The starting design is a 94-residue helical minibinder set against an ABM domain-containing protein from Coniochaeta. Its second and third helices supply most of the interface, while the first and fourth reach the target's C-terminal tail. All structures and binding outcomes here come from computation, with no experiment behind them.

Target: MAIVDLTAALTLNPGKLKRLLEEFDSISKFVKANEPGVLRYELHRGLPEKNGGADIVIIREIYASEDAQKAHLETPQCQAFIKAMEEEKLCSDVKVVFTATKADLGFASRL

Starting design: SERARLRREYKRALAEYIRVFKDFRREYGARLSKKNRDILEIVLEYAPYDPEVSINAAKYLTLRLEEQGAAPPRVTRRLQRAADANDAAVSKLL

A model of the two together, with the target as the first chain:
């Protein structure tokens, strides 16, 4: 099973948070409408007052396969998002961590 | 209470969802492509653990089966209905 699960932590440059959120909103709508092999695609805004004043966002992405992730990266929309991030200097740091999706410890649901 | 009723409703929908996809695996599993079998395993493995991932995988699988003609339409619709019912039950609890 080649499920791909990653968490990206992005540290925003001053004044760039709104721009990133707008771009993510746009690409997330495209993904939801056009890429059913993307099983989770969401952004969580950090709380600067708890994070030393830093603007940090967490993006969670789950793909049904490596092929689904590759297809996503190759879309013009994803390429445009990456280009905007680079050219407009949206982030001062980007960290990506790949993990197992099924947690060995703890719980996710009380349902 | 209302939340207790919704939880019972979800447990019933989840049980039916698991049964439907296990029946499908039993009946069609050997004839599925490797990619479709892998997605089906995501559906079943994550069903109680991460309902949203499981439901999204189920919808992806049904779209693939329909596009490929890999299962009769009545079978694909049964899978879709079970996924939709589970999705609705989960959504009511959120």
């Amino acid at each position: 099973m080649a499920i791909v699960d990653l968490t990206a932590a992005l540290t925003l440059n001053p004044g760039k948070l709104k721009r990133l959120l707008e771009e993510f909103d746009s690409i997330s709508k495209f993904v939801k409408a056009n890429e059913p092999g993307v099983l989770r695609y969401e952004l969580h805004r950090g709380l600067p007052e708890k994070n030393g004043g830093a603007d940090i966002v967490i993006i969670r992405e789950i793909y049904a396969s490596e092929d689904a992730q590759k297809a996503h990266l190759e879309t013009p929309q994803c390429q445009a998002f990456i280009k905007a991030m680079e050219e407009e200097k949206l982030c001062s740091d980007v960290k990506v961590v790949f993990t197992a999706t099924k947690a060995d410890l703890g719980f996710a649901s009380r349902l | 209470s209302e939340r207790a009723r919704l939880r019972r409703e979800y447990k019933r929908a989840l049980a039916e969802y698991i049964r439907v996809f296990k029946d499908f695996r039993r009946e069609y599993g050997a004839r599925l492509s490797k990619k479709n079998r892998d997605i089906l395993e995501i559906v079943l493995e994550y069903a109680p653990y991460d309902p949203e991932v499981s439901i999204n995988a189920a919808k992806y699988l049904t779209l693939r089966l329909e596009e490929q003609g890999a299962a009769p339409p009545r079978v694909t619709r049964r899978l879709q209905r079970a996924a939709d019912a589970n999705d609705a039950a989960v959504s009511k609890l959120l």

On binder helix 2, Ile42 rests against target Ile3 and Ala64, while Tyr46 and Tyr49 lie along target residues 101 to 103. Helix 3 covers target Pro36, Gly37 and Leu39. Binder Asp50 and Glu52 pair with target Arg40, and binder Lys35 with target Asp67. Each round edits the binder, starting from the best design so far, called the template.

Round 1 is Glu45→Tyr/Tyr60→Phe. Glu45 leans on target Lys102, and Tyr60 covers target Pro36, Gly37 and Ala64. For this variant, binding probably persists about unchanged, and the template stays. Tyr45 only grazes the lysine, while Phe60 keeps all the tyrosine's partners, suggesting that this patch needs no hydroxyl on the ring.

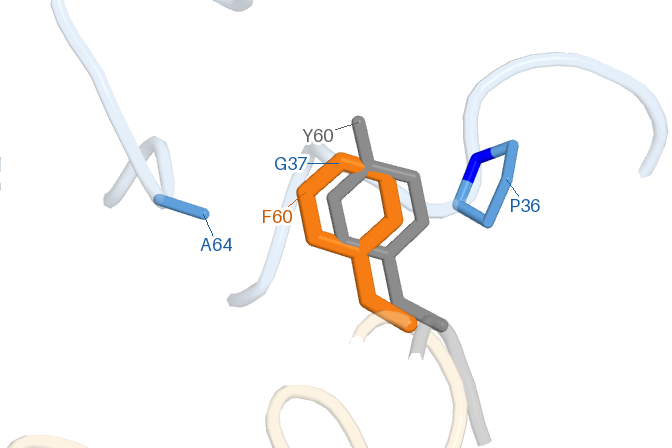
Tyr60→Phe beside target Pro36, Gly37 and Ala64, with the old side chain gray, the new one orange and target residues blue. Here and below, any dashes link polar atoms that lie close in one sampled model; a bond that most other predictions lack is treated as absent in the text.

Round 2 is Tyr46→Asp/Tyr60→Leu. Tyr46 sits against target Thr101 and Lys102 and hydrogen-bonds to the latter's backbone; Tyr60 spans target Pro36, Gly37 and Ala64. The double substitution sharply reduces predicted affinity. Asp46 scarcely reaches Thr101 and Leu60 loses Ala64, though binder Ile42 picks up target Leu39. Both replacements cover less surface than a ring, so either could be responsible.

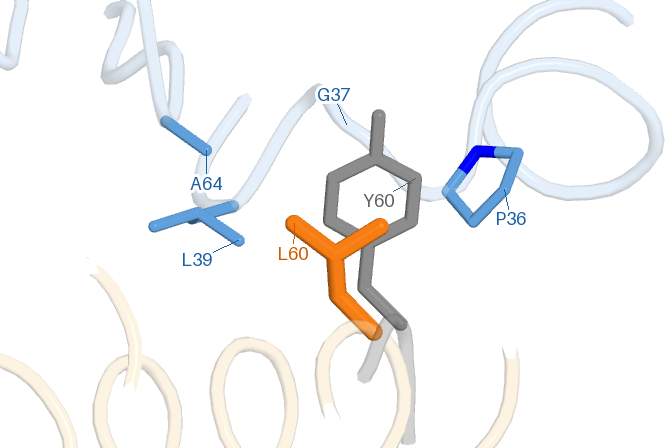
Tyr60→Leu with target Pro36, Gly37, Leu39 and Ala64.

Round 3, Asp50→Ala/Glu52→Pro, changes both acids that form salt bridges with target Arg40. Computed affinity falls far below the template's. Neither new residue holds a contact with the target. The arginine's loss of both charge partners is the likely cause, and proline may also disturb the start of helix 3.

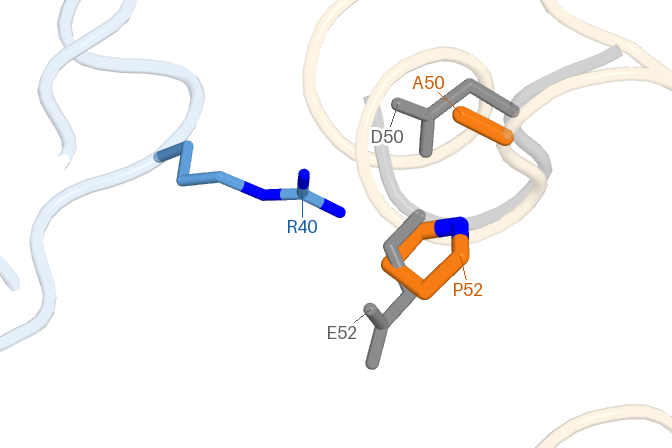
Asp50→Ala and Glu52→Pro near target Arg40.

Round 4 is Arg7→Leu/Asp50→Asn. Arg7 hydrogen-bonds to the backbone of target Arg110, and Asp50 pairs with target Arg40. The modelled interaction loses much of its strength. Leu7 now lies against target Leu111, and Asn50 hydrogen-bonds to Arg40. A neutral amide may be a poor substitute for the charge, but the lost bond at position 7 could also matter.

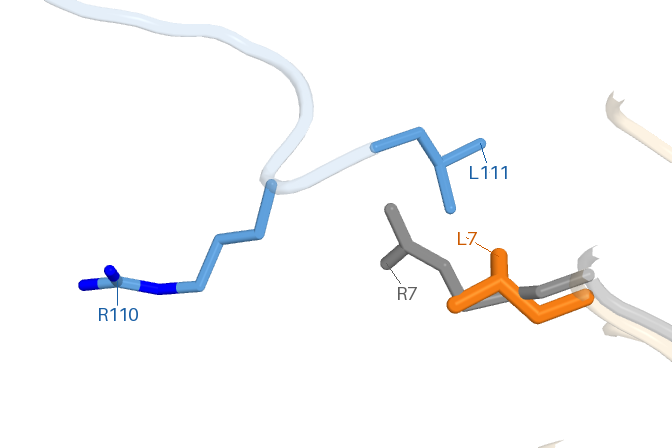
Arg7→Leu with target Arg110 and Leu111.

Round 5 is Tyr46→Asp/Leu63→Tyr. Tyr46 engages target Thr101 and Lys102, and Leu63 touches target Pro36. Binding probably deteriorates severely. The model cannot place this variant with confidence, so there are no new contacts to read. Asp46 is shared with round 2, which casts suspicion on it without clearing Tyr63.

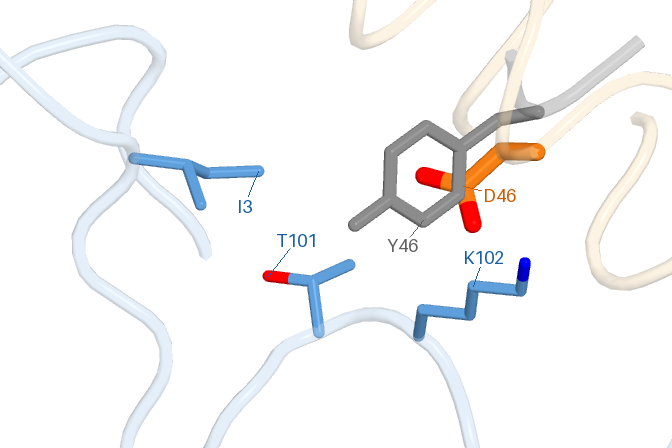
Tyr46→Asp with target Ile3, Thr101 and Lys102.

Round 6 is Phe24→Leu/Ala58→Gly, in helices 1 and 3, where neither residue has a lasting target contact. The pair enhances predicted affinity and becomes the template. The new residues also stay off the target, but binder Tyr49 gains target Phe107 and binder Pro51 gains target Ser109, while binder Tyr46 leaves target Thr101. Smaller side chains may let the helices settle differently, though any such effect is indirect and cannot be assigned to one edit.

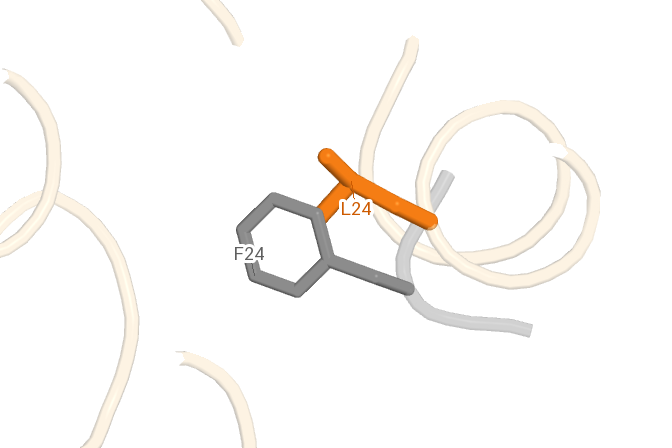
Phe24→Leu, with no target residue close enough to draw.

Round 7 is Asp38→Arg/Asp50→Asn. Asp38 just brushes target Ala2, and Asp50 holds its salt bridge to target Arg40. Computed affinity drops steeply relative to the template. Arg38 remains marginal, and Asn50 sits against target Ala108 with no bridge to the arginine. Added contacts from binder Tyr46 and Tyr49 to target Thr101 and Ala103 do not compensate. With rounds 3 and 4, this points to a need for negative charge at position 50.

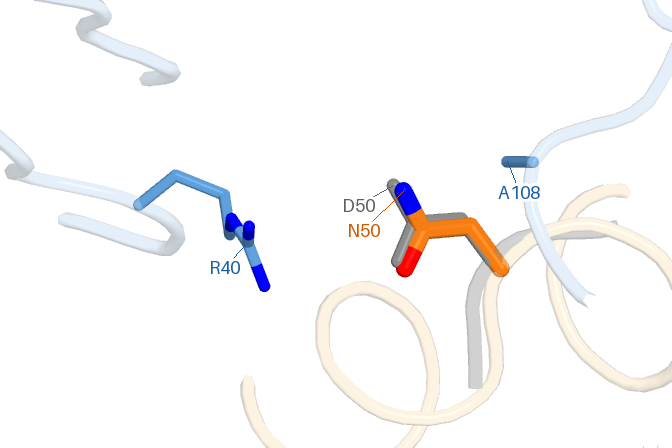
Asp50→Asn with target Arg40 and Ala108.

Round 8 is Lys35→Ala/Ile39→Glu. Lys35 pairs with target Asp67, and binder Ile39 lightly touches target Ala64. The interaction is predicted to lose strength against the template. Ala35 makes no stable contact, and Glu39 meets Ala64 as binder Ile42 loses it. The missing salt bridge and a charge placed against a nonpolar residue are both plausible costs.

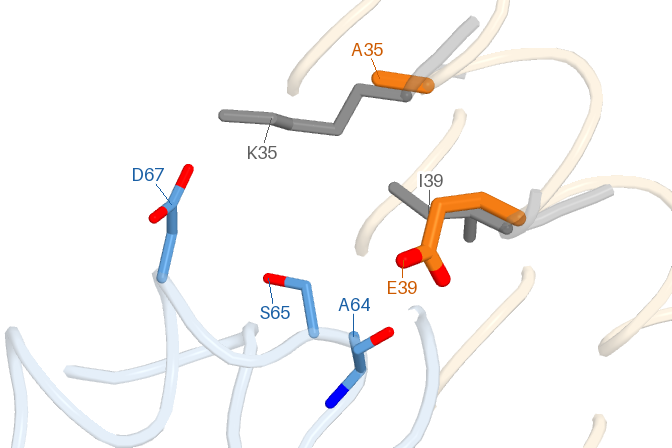
Ile39→Glu and Lys35→Ala with target Ala64, Ser65 and Asp67.

Round 9 is Glu45→Gln/Pro48→Gly. Glu45 rests on target Lys102, and Pro48 skims target Ser109. Binding probably improves, and both edits join the template. Gln45 only grazes target Thr101 and Ala103, and Gly48 stays at the fringe of Ser109. The larger change is next door: binder Tyr46 now lies against Thr101 and hydrogen-bonds to it, and binder Tyr49 trades Lys102 for Thr101. Removing the charge or the rigid proline may let these rings seat better.

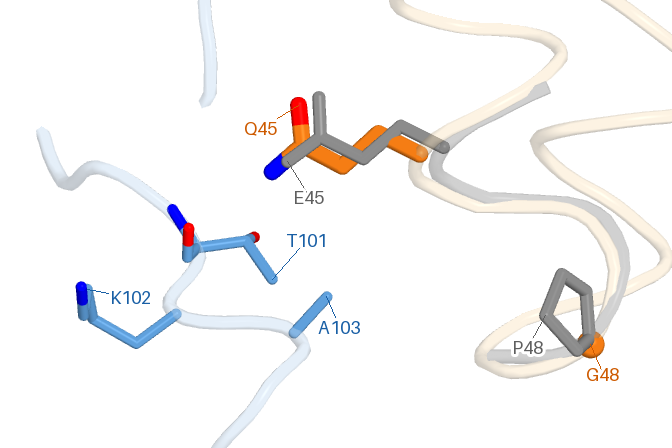
Glu45→Gln and Pro48→Gly with target Thr101, Lys102 and Ala103.

Round 10 is Tyr46→Ser/Tyr49→Ile. Tyr46 now contacts target Ile3 and Thr101. Tyr49 reaches target Thr101, Ala103, Phe107 and Ala108, and its backbone hydrogen-bonds to that of target Ser109. The substitutions greatly reduce expected affinity. Ser46 loses hold of the target, Ile49 keeps only the backbone bond, and binder Ile42 slips off target Ala64. This stretch appears to need broad side chains to fill it.

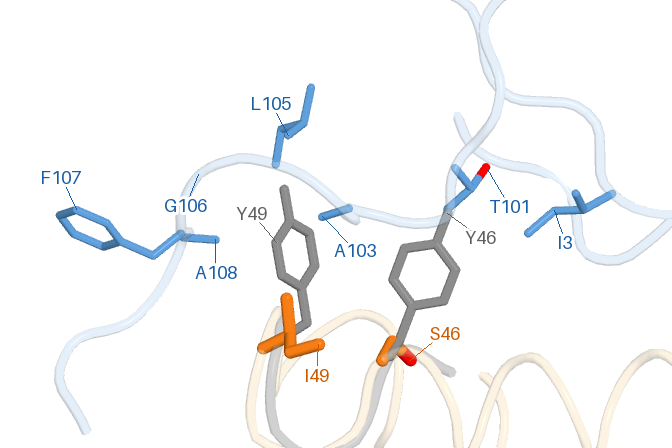
Tyr49→Ile and Tyr46→Ser with target Ile3, Thr101, Ala103 and residues 105 to 108.

Round 11 is Tyr10→Asp/Val53→Ser. Tyr10 lies against target Leu111, and Val53 against target Leu39 and Arg40. Modelled affinity ends up far lower than the template's. Asp10 still meets Leu111, which gains binder Lys11 but loses binder Val90. Ser53 exchanges its packing for a hydrogen bond to Arg40. Both edits put polar groups where a target leucine had nonpolar cover, probably a poor trade.

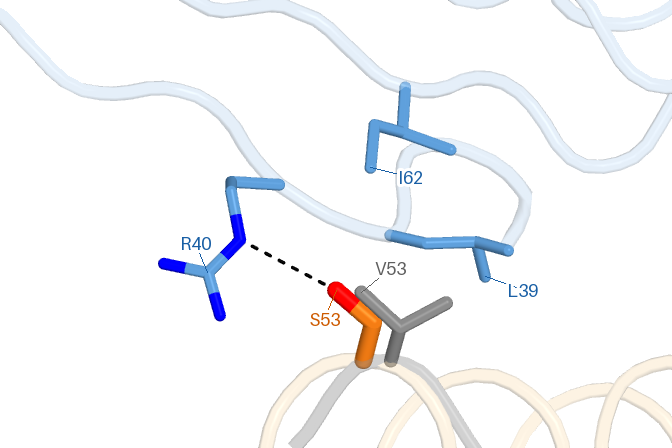
Val53→Ser with target Leu39, Arg40 and Ile62.

Round 12 is Tyr10→Phe/Asn86→Val. Tyr10 contacts target Leu111, while Asn86 in helix 4 has no regular partner on the target. The predicted interaction keeps roughly the strength of the template, which is retained. Phe10 still covers the leucine, so the hydroxyl seems dispensable, and Val86 stays clear of the target. Binder Glu52 loses its bridge to target Arg40 at no evident cost.

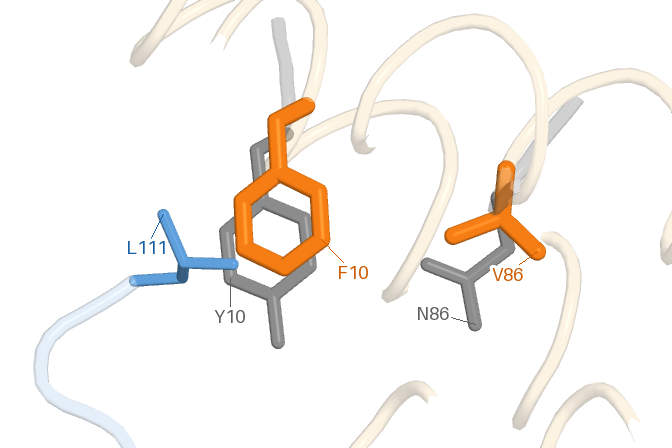
Tyr10→Phe and Asn86→Val, with target Leu111.

Round 13 is Tyr46→Leu/Tyr49→Ile, replacing the rings that span target Ile3, Thr101, Ala103, Phe107 and Ala108. Binding probably deteriorates. Leu46 contacts target Thr101 and Lys102, while Ile49 has only glancing contacts. Binder Val53 gains target Ile62, and the Glu52 bridge is absent. The decline is milder than in round 10, which differs only at position 46, so leucine's nonpolar bulk seems to recover some packing that serine cannot provide.

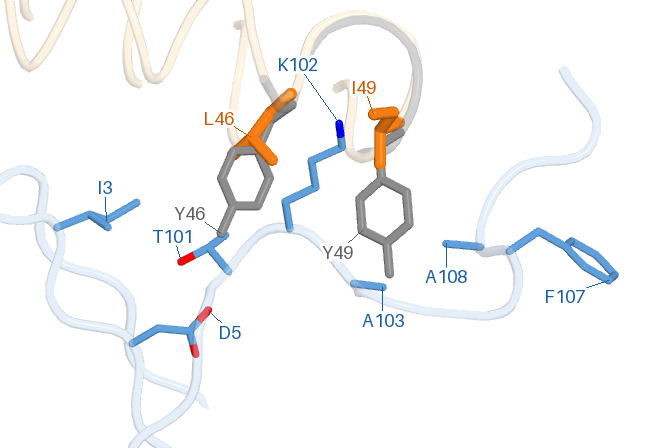
Tyr49→Ile and Tyr46→Leu with target Ile3, Asp5, Thr101, Lys102, Ala103, Phe107 and Ala108.

Round 14 is Ala71→Val/Asn86→Leu, at a loop position and a helix 4 position that make no steady contact with the target. The pair is about neutral for predicted affinity and is not carried forward. Neither new side chain engages the target. The bridge from binder Glu52 to target Arg40 disappears here too, suggesting that it matters less than the one from Asp50.

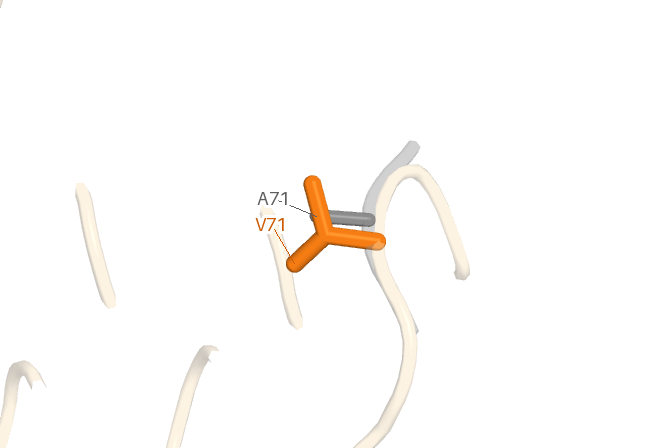
Ala71→Val, with no target residue near enough to show.

Round 15 is Lys35→Glu/Ala57→Arg. Lys35 pairs with target Asp67, and Ala57 sits against target Leu39. Computed affinity is far below the template's, and no reliable bound arrangement emerges. Glu35 could repel the aspartate, and arginine could crowd a nonpolar spot that fits alanine, but there are no contacts to confirm either idea.

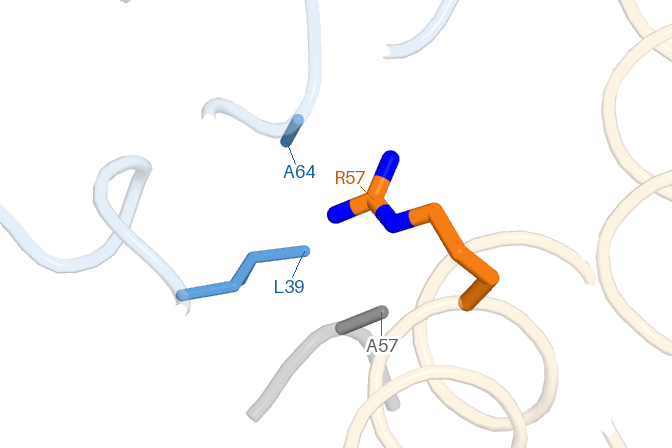
Ala57→Arg with target Leu39 and Ala64.

Round 16 is Pro51→Leu/Glu52→Met. Pro51 rests on target Ser109, and Glu52 pairs with target Arg40. The modelled interaction loses strength against the template. Leu51 reaches both Ser109 and target Leu111, while Met52 merely brushes target Leu39. Binder Tyr49 loses target Ala108 and its backbone bond to Ser109, and binder Val90 loses Leu111. Since the Glu52 bridge has lapsed harmlessly before, displacement of the target's tail may be the greater cost.

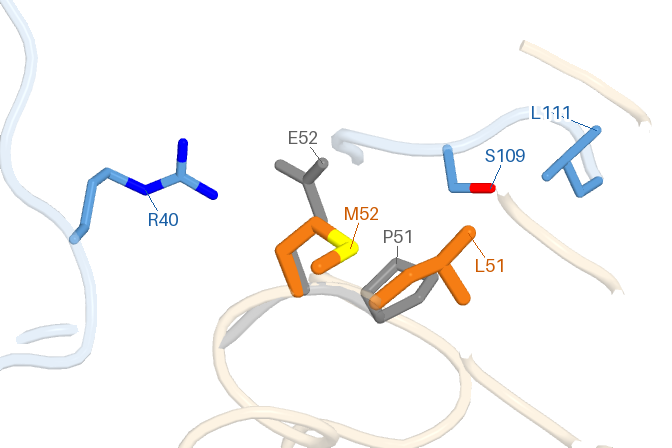
Pro51→Leu and Glu52→Met with target Arg40, Ser109 and Leu111.

The best design is the round 9 template, carrying Phe24→Leu/Glu45→Gln/Pro48→Gly/Ala58→Gly. It is predicted to bind far better than the start, with a confidently modelled interface.

Final design: SERARLRREYKRALAEYIRVFKDLRREYGARLSKKNRDILEIVLQYAGYDPEVSINAGKYLTLRLEEQGAAPPRVTRRLQRAADANDAAVSKLL

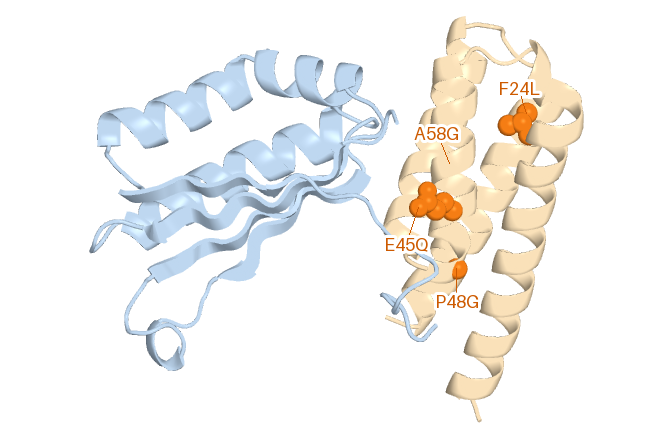
The final complex, with the target pale blue, the binder pale orange and side chains that differ from the start as orange spheres.

Because edits came in pairs, most preferences for this target are inferences. The predictions favor large aromatic side chains at binder positions 46 and 49, lying across target Ile3, Thr101, Ala103, Phe107 and Ala108. They favor Asp50 facing target Arg40, with Glu52 as a secondary partner, and Lys35 facing target Asp67. Tyrosine and phenylalanine both suit position 60, over target Pro36, Gly37 and Ala64, and position 10, against target Leu111. Compact nonpolar residues at 53 and 57 suit target Leu39, and Pro51 fits beside target Ser109.

The predictions disfavor shrinking the rings at 46 and 49, neutralizing Asp50, removing or reversing the charge at 35, and putting polar groups against the target's leucines. The gains come from smaller or uncharged residues at the edge of the interface or away from it, which leave the main contact residues in place and appear to let them fit more closely.